Antibody Fv variants against a bacterial ROK family protein

The target is a bacterial ROK family protein, possibly a single domain of it: MPNLGFDIGGTNLRVLRLNDDGSSSALQQQQHPNEPEAIISIVVKLARTLIQETTESITTIGVGCAGHVLPTGVIKSSPNLPNFIDFPLKQILEEEIQTQVLVENDANCSAWAEYQIGAG

The starting Fv, with heavy and light chains each numbered sequentially: VH: QVQLQQSGPRLVRPSQTLSLTCAISGDSISNSRSQWSWIRQSPSRGLEWLGRTEYKGSWNNYYAVSVKSRITVNPDTSRNQFTLQLNSVTPEDTALYYCARLVFLDDHGVAFDYWGQGTLVTVSS VL: QSALTQPASVSGSPGQSITISCTGTSSRSFLLIELSWYQQHPDKAPKVLLYDVSKRPSGVSSRFSGSKSGNTASLTISGLQAEDQADYHCSSYRFKGPSVFGGGTKLTVL

Structure prediction before any mutation:
């Protein structure tokens, strides 16, 4: 169940706190330069800072990304993020954050607040 | 202002344990934004990070692979200090030893912003 | 061997600009996300010059700047001064893992 969510849009990146009651709270929004390495750097830095600052245990991070997301967390392609081609988003984020990452289609970002109510 | 004051012996015999202490003032050792490291410097290897201890609900330690089998970094919250223990030393462990604070600065940055004065430790018979 | 490679030495004349590189030894460009630079004068502890690749702590001259491209971070010193003669170290922080220093670079001001 994600405690922290990232929504990677075509021009903006949004950070969400995912509460136990199924609600979410927007923490930050910023623009990104639509380059994979820069987007990764932003997500990793924000996640590390938020994990360090919160007293709650962050056990799972959810990431929403538009496009064709494989079950492995690889981005096959993305219409809004054209440089995300066969991109191992889950693997890279898990290595850099040392926390479980779930990657989902961006159209389902709001479902992450509801996702924490579902399967554990 | 944060200060790190080192203490410990300057001469250690081969096969013994090198033990150094770093006393902290101006910060708490259990501050979750701070991480406490030992770093050594020698002419042949430059700066070499050895290990750290950090508090996030519990104490976590991370060590360099080169010394992982021999090193322990211990926090002491009652004295606001941390120690280095390096077992089974050889002359290759002769170096200038520093303690340092690694801190999460503003939003996203991290750096070693305060260093101890350094302790030159010689390992010799 | 260090996971971060620096040139052993660089030199420049007063008033010139010089650049010191710090390159990751793996193909992962993300090793440089949390990279910092340190200046060390003889017989002194290192002093932080830059963090987060390019940010300067309070009190550090704007002559020091940083950048990253691919798997290489760069420290640039503009308007070289005699006092810039020192050793320079890069360091990479790994969250919940070991930190690492580069091998260091000796800067000589001619």
């Amino acid at each position: 169940m994600p405690n922290l969510g990232f929504d990677i849009g075509g021009t903006n990146l949004r950070v969400l706190r995912l509460n136990d009651d199924g609600s979410s709270s927007a923490l930050q929004q910023q623009q990104h330069p639509n380059e994979p390495e820069a987007i990764i750097s932003i997500v990793v830095k924000l996640a590390r800072t938020l994990i360090q600052e919160t007293t709650e245990s962050i056990t799972t991070i959810g990431v929403g990304c538009a496009g064709h997301v494989l079950p492995t967390g690889v981005i096959k392609s993305s219409p809004n993020l054209p440089n995300f081609i066969d991109f191992p988003l889950k693997q890279i984020l898990e290595e850099e954050i040392q926390t479980q990452v779930l990657v989902e289609n961006d159209a389902n970002c709001s479902a992450w607040a509801e996702y924490q109510i579902g399967a554990g | 202002q944060v200060q790190l004051q080192q203490s410990g012996p300057r001469l250690v015999r081969p096969s013994q344990t090198l033990s150094l202490t770093c006393a902290i003032s101006g910060d708490s050792i259990s501050n979750s934004r701070s991480q406490w490291s030992w770093i050594r410097q020698s002419p042949s290897r430059g700066l070499e990070w050895l290990g750290r201890t950090e508090y996030k609900g519990s104490w976590n330690n991370y060590y360099a692979v080169s010394v992982k089998s021999r090193i322990t970094v211990n926090p002491d919250t009652s004295r606001n200090q941390f120690t280095l223990q390096l077992n089974s030393v050889t002359p290759e462990d002769t170096a200038l030893y520093y303690c340092a604070r690694l801190v999460f600065l503003d939003d996203h940055g991290v750096a070693f912003d305060y260093w101890g004065q350094g302790t030159l430790v010689t390992v010799s018979s | 061997q260090s996971a971060l490679t620096q040139p052993a030495s660089v030199s420049g004349s007063p008033g010139q600009s010089i650049t010191i590189s710090c390159t990751g030894t793996s193909s992962r460009s993300f090793l440089l996300i949390e990279l910092s630079w340190y200046q060390q004068h003889p017989d002194k502890a290192p002093k932080v010059l830059l963090y987060d690749v390019s940010k300067r702590p309070s009190g550090v001259s704007s002559r020091f700047s940083g950048s990253k491209s691919g798997n290489t971070a760069s420290l640039t010193i503009s308007g070289l001064q005699a006092e810039d003669q020192a050793d320079y170290h890069c360091s990479s922080y790994r969250f919940k893992g070991p930190s690492v220093f580069g091998g260091g670079t000796k800067l000589t001001v001619l």

All structures and binding outcomes here are computer predictions, and none has been measured.

Trial 1. The starting Fv is the first template, the best design so far against which a variant is judged. The substitution is light F95R, in CDR-L3, where the phenylalanine rests against target R48 and I51. For light F95R, predicted binding to the target is far lower, and the template stays. The variant has no reliable pose from which to read contacts. The ring probably suits the nonpolar surface formed by I51 and the aliphatic stem of R48, whereas arginine brings a positive charge up against another.

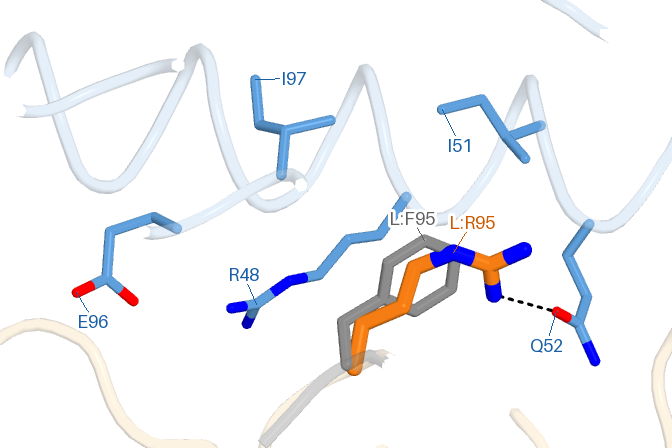
Light F95R is shown with the old side chain in gray, the new one in orange, and target R48, I51, Q52, E96 and I97 in blue. Each close-up shows one of several predicted models, with close polar atoms joined by dashes; the text counts only contacts that most of the models share.

Trial 2. Heavy H108D replaces a CDR-H3 histidine that lies against target K45. Should the binder carry this substitution, its affinity is expected to hold roughly steady, and the template keeps the histidine. The aspartate only grazes K45, while light E34 now packs against that lysine. The new contact, or the attraction of an acid near a lysine, may make up for the lost ring.

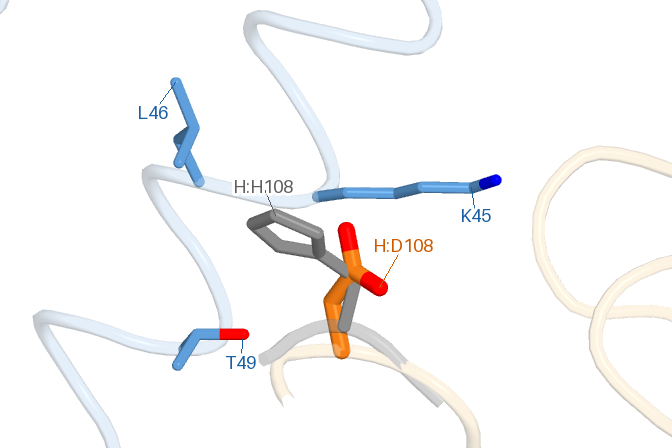
Heavy H108D is shown beside target K45, L46 and T49.

Trial 3. Light E34A comes together with light K96S. E34, in CDR-L1, just brushes target K45 and R48, and K96, in CDR-L3, leans on target Q98. Carrying both, the binder is predicted to be severely impaired in binding relative to the template, so neither is kept. It cannot be placed on the target with confidence. Alanine removes a negative charge near basic target residues, and serine is probably too short to reach Q98. Either loss could be responsible.

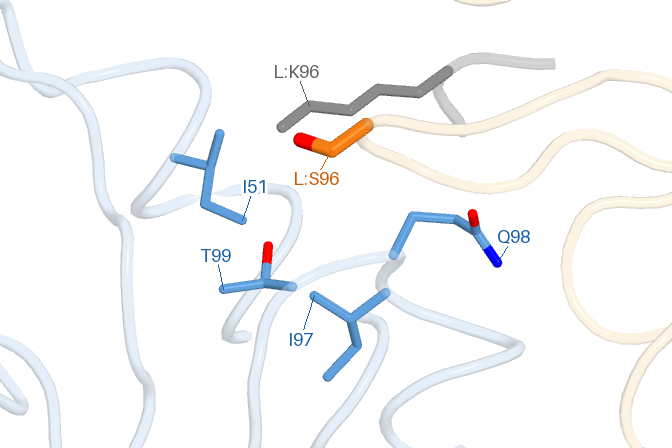
Light K96S is shown with target I51, I97, Q98 and T99.

Trial 4. This trial pairs light F30S with light D52H. F30, in CDR-L1, sits among target E37, I40, I92 and E96, while D52, in CDR-L2, lies against target K45 and forms a salt bridge with it. When the pair is modeled, it appears to impair binding greatly, and the template stands. No dependable arrangement of the complex emerges. Serine would leave the isoleucines uncovered and histidine would give up the charge that complements K45, but the two costs cannot be separated here.

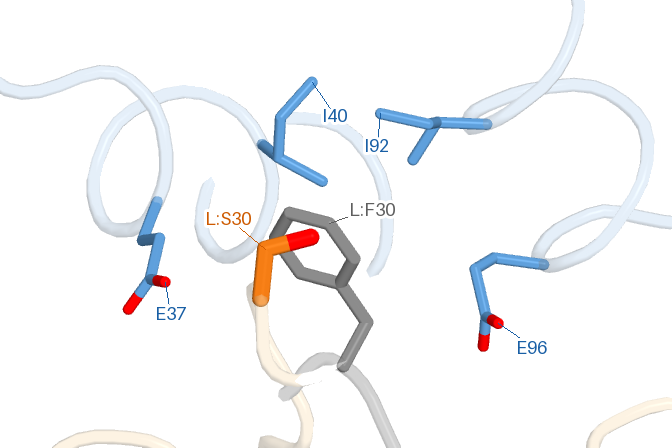
Light F30S, laid onto the template's pose, is shown with target E37, I40, I92 and E96.

Trial 5. Light Y93M changes a CDR-L3 tyrosine that makes only glancing contact with target R48. Relative to the template, the substitution is predicted to be strongly detrimental to binding, and the tyrosine stays. The variant's pose is uncertain, and so marginal a contact does not explain so large a loss. One possibility is that the tyrosine supports the conformation of the loop that presents light F95 and K96.

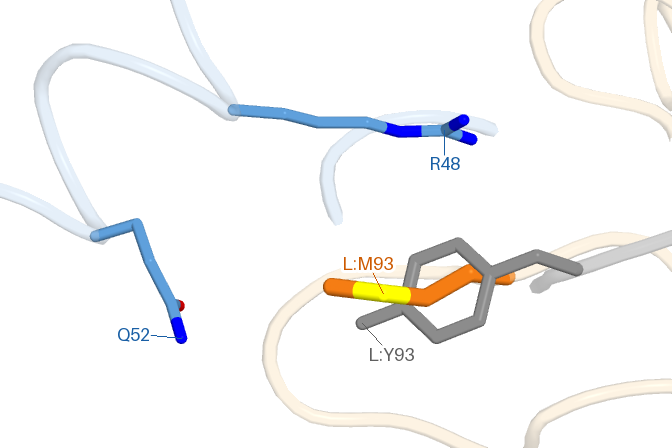
Light Y93M is shown near target R48 and Q52.

Trial 6. Heavy S32M alters a CDR-H1 serine whose backbone hydrogen-bonds to target Q52. For heavy S32M, computed binding is higher, and this variant becomes the template. The hydrogen bond survives, as a main-chain interaction can, and the longer side chain reaches target T55. Methionine is flexible and nonpolar, so the gain plausibly comes from covering a little more surface in the loop that follows the target helix.

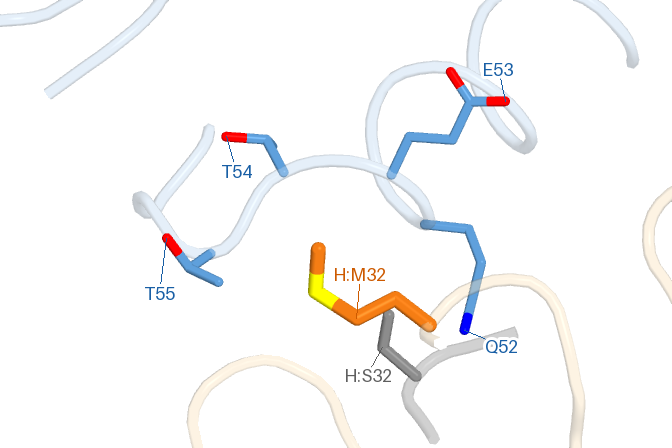
Heavy S32M is shown with target Q52, E53, T54 and T55.

Trial 7. Light I33T is combined with light F95E. In the template, I33 of CDR-L1 fits against target S41, V44, K45 and E96, and F95 still covers target R48 and I51. Should the binder carry both substitutions, its predicted affinity falls steeply, so both are set aside. There is no trustworthy pose to inspect. Each makes a hydrophobic contact more polar. Glutamate might in principle pair with R48, but the result is consistent with trial 1 in suggesting that light position 95 needs nonpolar bulk, although I33T may account for some or all of this loss.

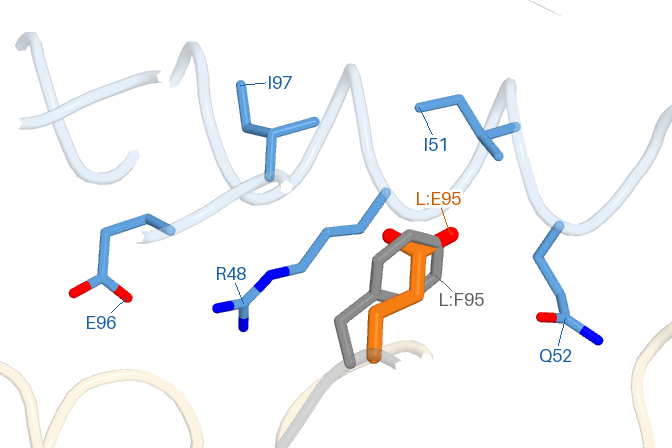
Light F95E, laid onto the template's pose, is shown with target R48, I51, Q52, E96 and I97.

Trial 8. Light D52Y and light K96N replace the aspartate that pairs with target K45 and the lysine that rests on target Q98. Carrying them, the binder is modeled as much weaker in binding than the template, which is retained. Its placement on the target is unresolved. Tyrosine puts a bulky neutral ring where a compact acid met the lysine, and asparagine shortens the reach toward Q98. Both positions also figure in earlier large losses, but neither has been changed alone.

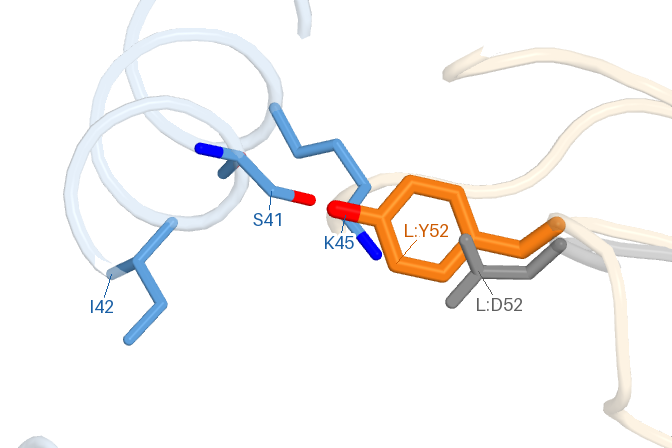
Light D52Y, laid onto the template's pose, is shown with target S41, I42 and K45.

Trial 9. Heavy K56N accompanies light S29P. In the template, K56 of CDR-H2 lies against target I51 and hydrogen-bonds to its backbone, while S29 of CDR-L1 has no persistent contact with the target. This combination, as modeled, appears to enhance binding, and both substitutions join heavy M32 in the template. The asparagine only skims target I51, Q52, T54 and T55, the proline finds no regular partner, and light E34 loses a salt bridge to target R48. The contacts therefore do not account for the gain. Proline may stiffen CDR-L1 next to light F30, or the smaller asparagine may fit more easily at the end of the target helix, but neither can be credited alone.

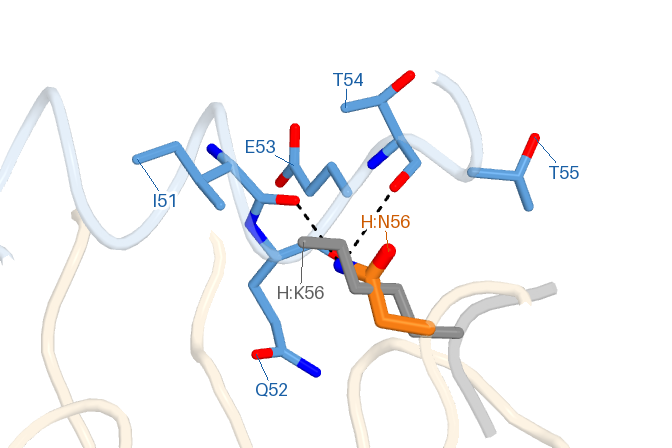
Heavy K56N is shown with target I51, Q52, E53, T54 and T55.

Trial 10. The substitutions are light F30I and light Y93F. F30 is still nestled among target E37, I40, I92 and E96, and Y93 is just within reach of target R48. Relative to the template, the pair is expected to be highly detrimental to binding, and it is not carried forward. The complex has no well-defined pose. Both changes look conservative, but branched isoleucine may fill the space of a flat ring poorly, and phenylalanine lacks the tyrosine hydroxyl. Methionine in trial 5 lacks it too, so a structural role for that hydroxyl is possible, though F30I could explain this result by itself.

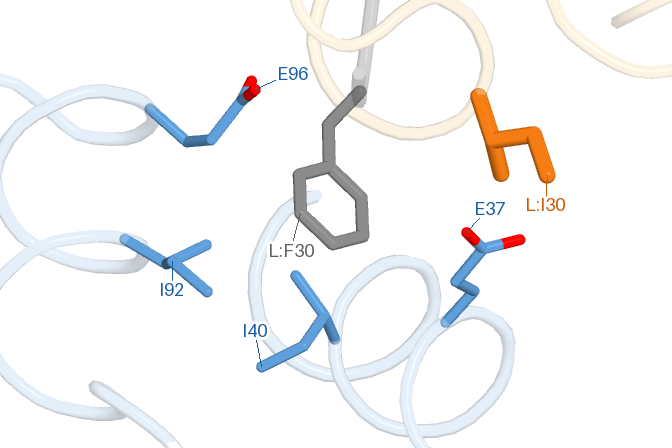
Light F30I is shown among target E37, I40, I92 and E96.

Trial 11. Heavy M32S restores the serine in place of a methionine that now touches target E53 and T55 and bonds through its backbone to target Q52. For heavy M32S, predicted binding is about steady, and the template keeps the methionine. Serine preserves the hydrogen bond and gives up the side-chain packing. The advantage seen in trial 6 thus seems to depend on context, and to matter little once heavy N56 and light P29 are present.

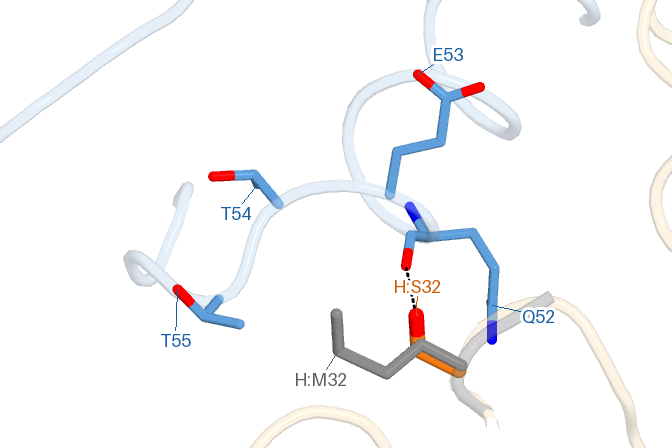
Heavy M32S is shown beside target Q52, E53, T54 and T55.

Trial 12. Heavy Q35L is made along with light L31P. Q35, in CDR-H1, hydrogen-bonds to target Q52, and L31, in CDR-L1, has no lasting target contact. Should the binder carry both, its affinity is predicted to rise, and the variant becomes the template. The leucine scarcely meets Q52 and the proline has no stable contact of its own, but the interface shifts around them. Light R28 gains packing against target E95, light P29 against I92, and light F30 against F87. Meanwhile heavy M32 loses its packing against target T55, light F30 against E96, and light I33 against V44. The gains cluster in CDR-L1, which suggests that a second proline reseats this loop, though a contribution from the leucine cannot be excluded.

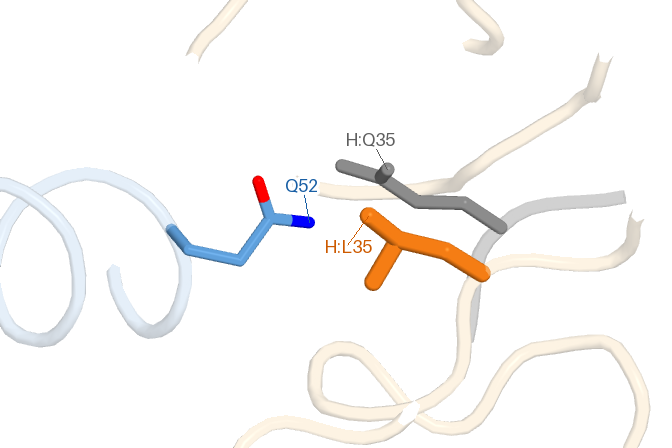
Heavy Q35L is shown next to target Q52.

Trial 13. Heavy M32S is tried on this template, where the methionine lies against target E53 and keeps its backbone bond to target Q52. Carrying the serine, the binder is essentially unchanged in computed binding, so the template stays as it is. The contact with E53 goes and the hydrogen bond remains. As in trial 11, the methionine side chain seems dispensable, perhaps because the main chain supplies the useful interaction.

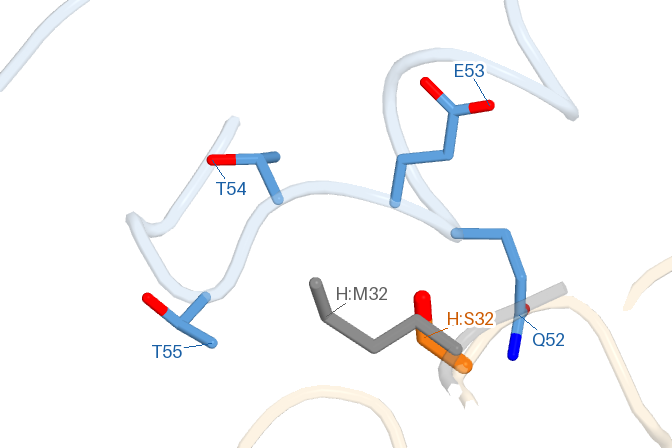
Heavy M32S is shown with target Q52, E53, T54 and T55.

Trial 14. Heavy E54H is paired with heavy H108E. E54, in CDR-H2, hardly reaches target Q52, whereas H108 now lies across target K45, L46 and T49 and hydrogen-bonds to T49. Modeled together, the two appear to impair binding, and neither is kept. The new H54 packs against Q52 and hydrogen-bonds to it, but E108 only brushes target K45, L46 and R48. Heavy M32 regains target T55, while packing is lost between heavy F104 and target T49, light R28 and target E95, and light I33 and target E96. Light K55 also comes close to the like-charged target K45. These costs probably outweigh the gains. Since an acid at heavy position 108 is tolerated on the earlier template in trial 2, the decline cannot simply be assigned to the glutamate's charge.

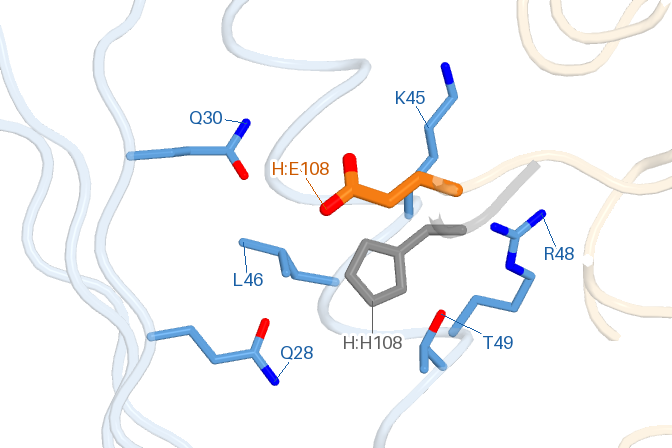
Heavy H108E is shown with target Q28, Q30, K45, L46, R48 and T49.

The best design overall is the template from trial 12, carrying heavy S32M, Q35L and K56N with light S29P and L31P. Its predicted binding is far better than that of the starting Fv, and its interface is modeled with moderate confidence.

Its sequence is: VH: QVQLQQSGPRLVRPSQTLSLTCAISGDSISNMRSLWSWIRQSPSRGLEWLGRTEYNGSWNNYYAVSVKSRITVNPDTSRNQFTLQLNSVTPEDTALYYCARLVFLDDHGVAFDYWGQGTLVTVSS VL: QSALTQPASVSGSPGQSITISCTGTSSRPFPLIELSWYQQHPDKAPKVLLYDVSKRPSGVSSRFSGSKSGNTASLTISGLQAEDQADYHCSSYRFKGPSVFGGGTKLTVL

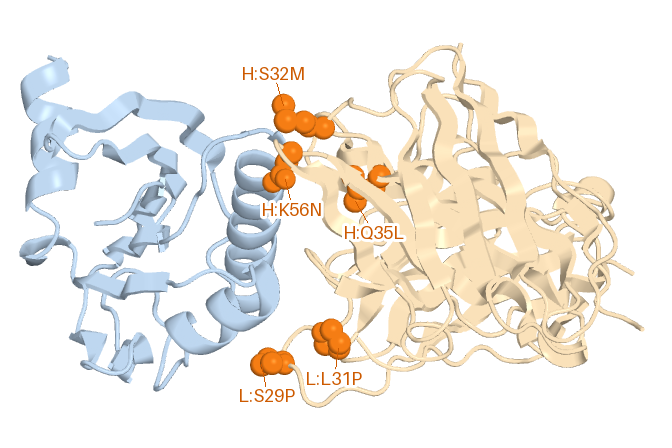
The whole final complex is shown with the target in pale blue, the binder in pale orange, and the side chains that differ from the start as orange spheres.

For this largely helical site, the predictions favor aromatic rings on the nonpolar patches, surrounded by complementary charges. Light F95 covers target R48, I51 and I97, and light F30 covers target E37, I40, F87 and I92, with light I33 against target S41 and E96. The acids light D52 and E34 pair with target K45 and R48, respectively. Among the basic residues, heavy R33 meets target E53, and light R28, K68 and R94 meet target E96, E37 and E95, though no trial tests these. Light K96 lends its long side chain to target Q98. From the heavy chain, F104 and H108 lay their rings along the helix around target T49, and position 32 offers its backbone to target Q52, with methionine or serine serving about equally.

The predictions also favor prolines at light 29 and 31 in company with heavy N56 and L35. They most directly disfavor arginine in place of light F95 and methionine in place of light Y93, even though that tyrosine hardly meets the target. On the less specific evidence of paired substitutions, they also argue against removing the ring of light F30, making light I33 polar, neutralizing light E34 or D52, shortening light K96, or combining heavy E54H with H108E.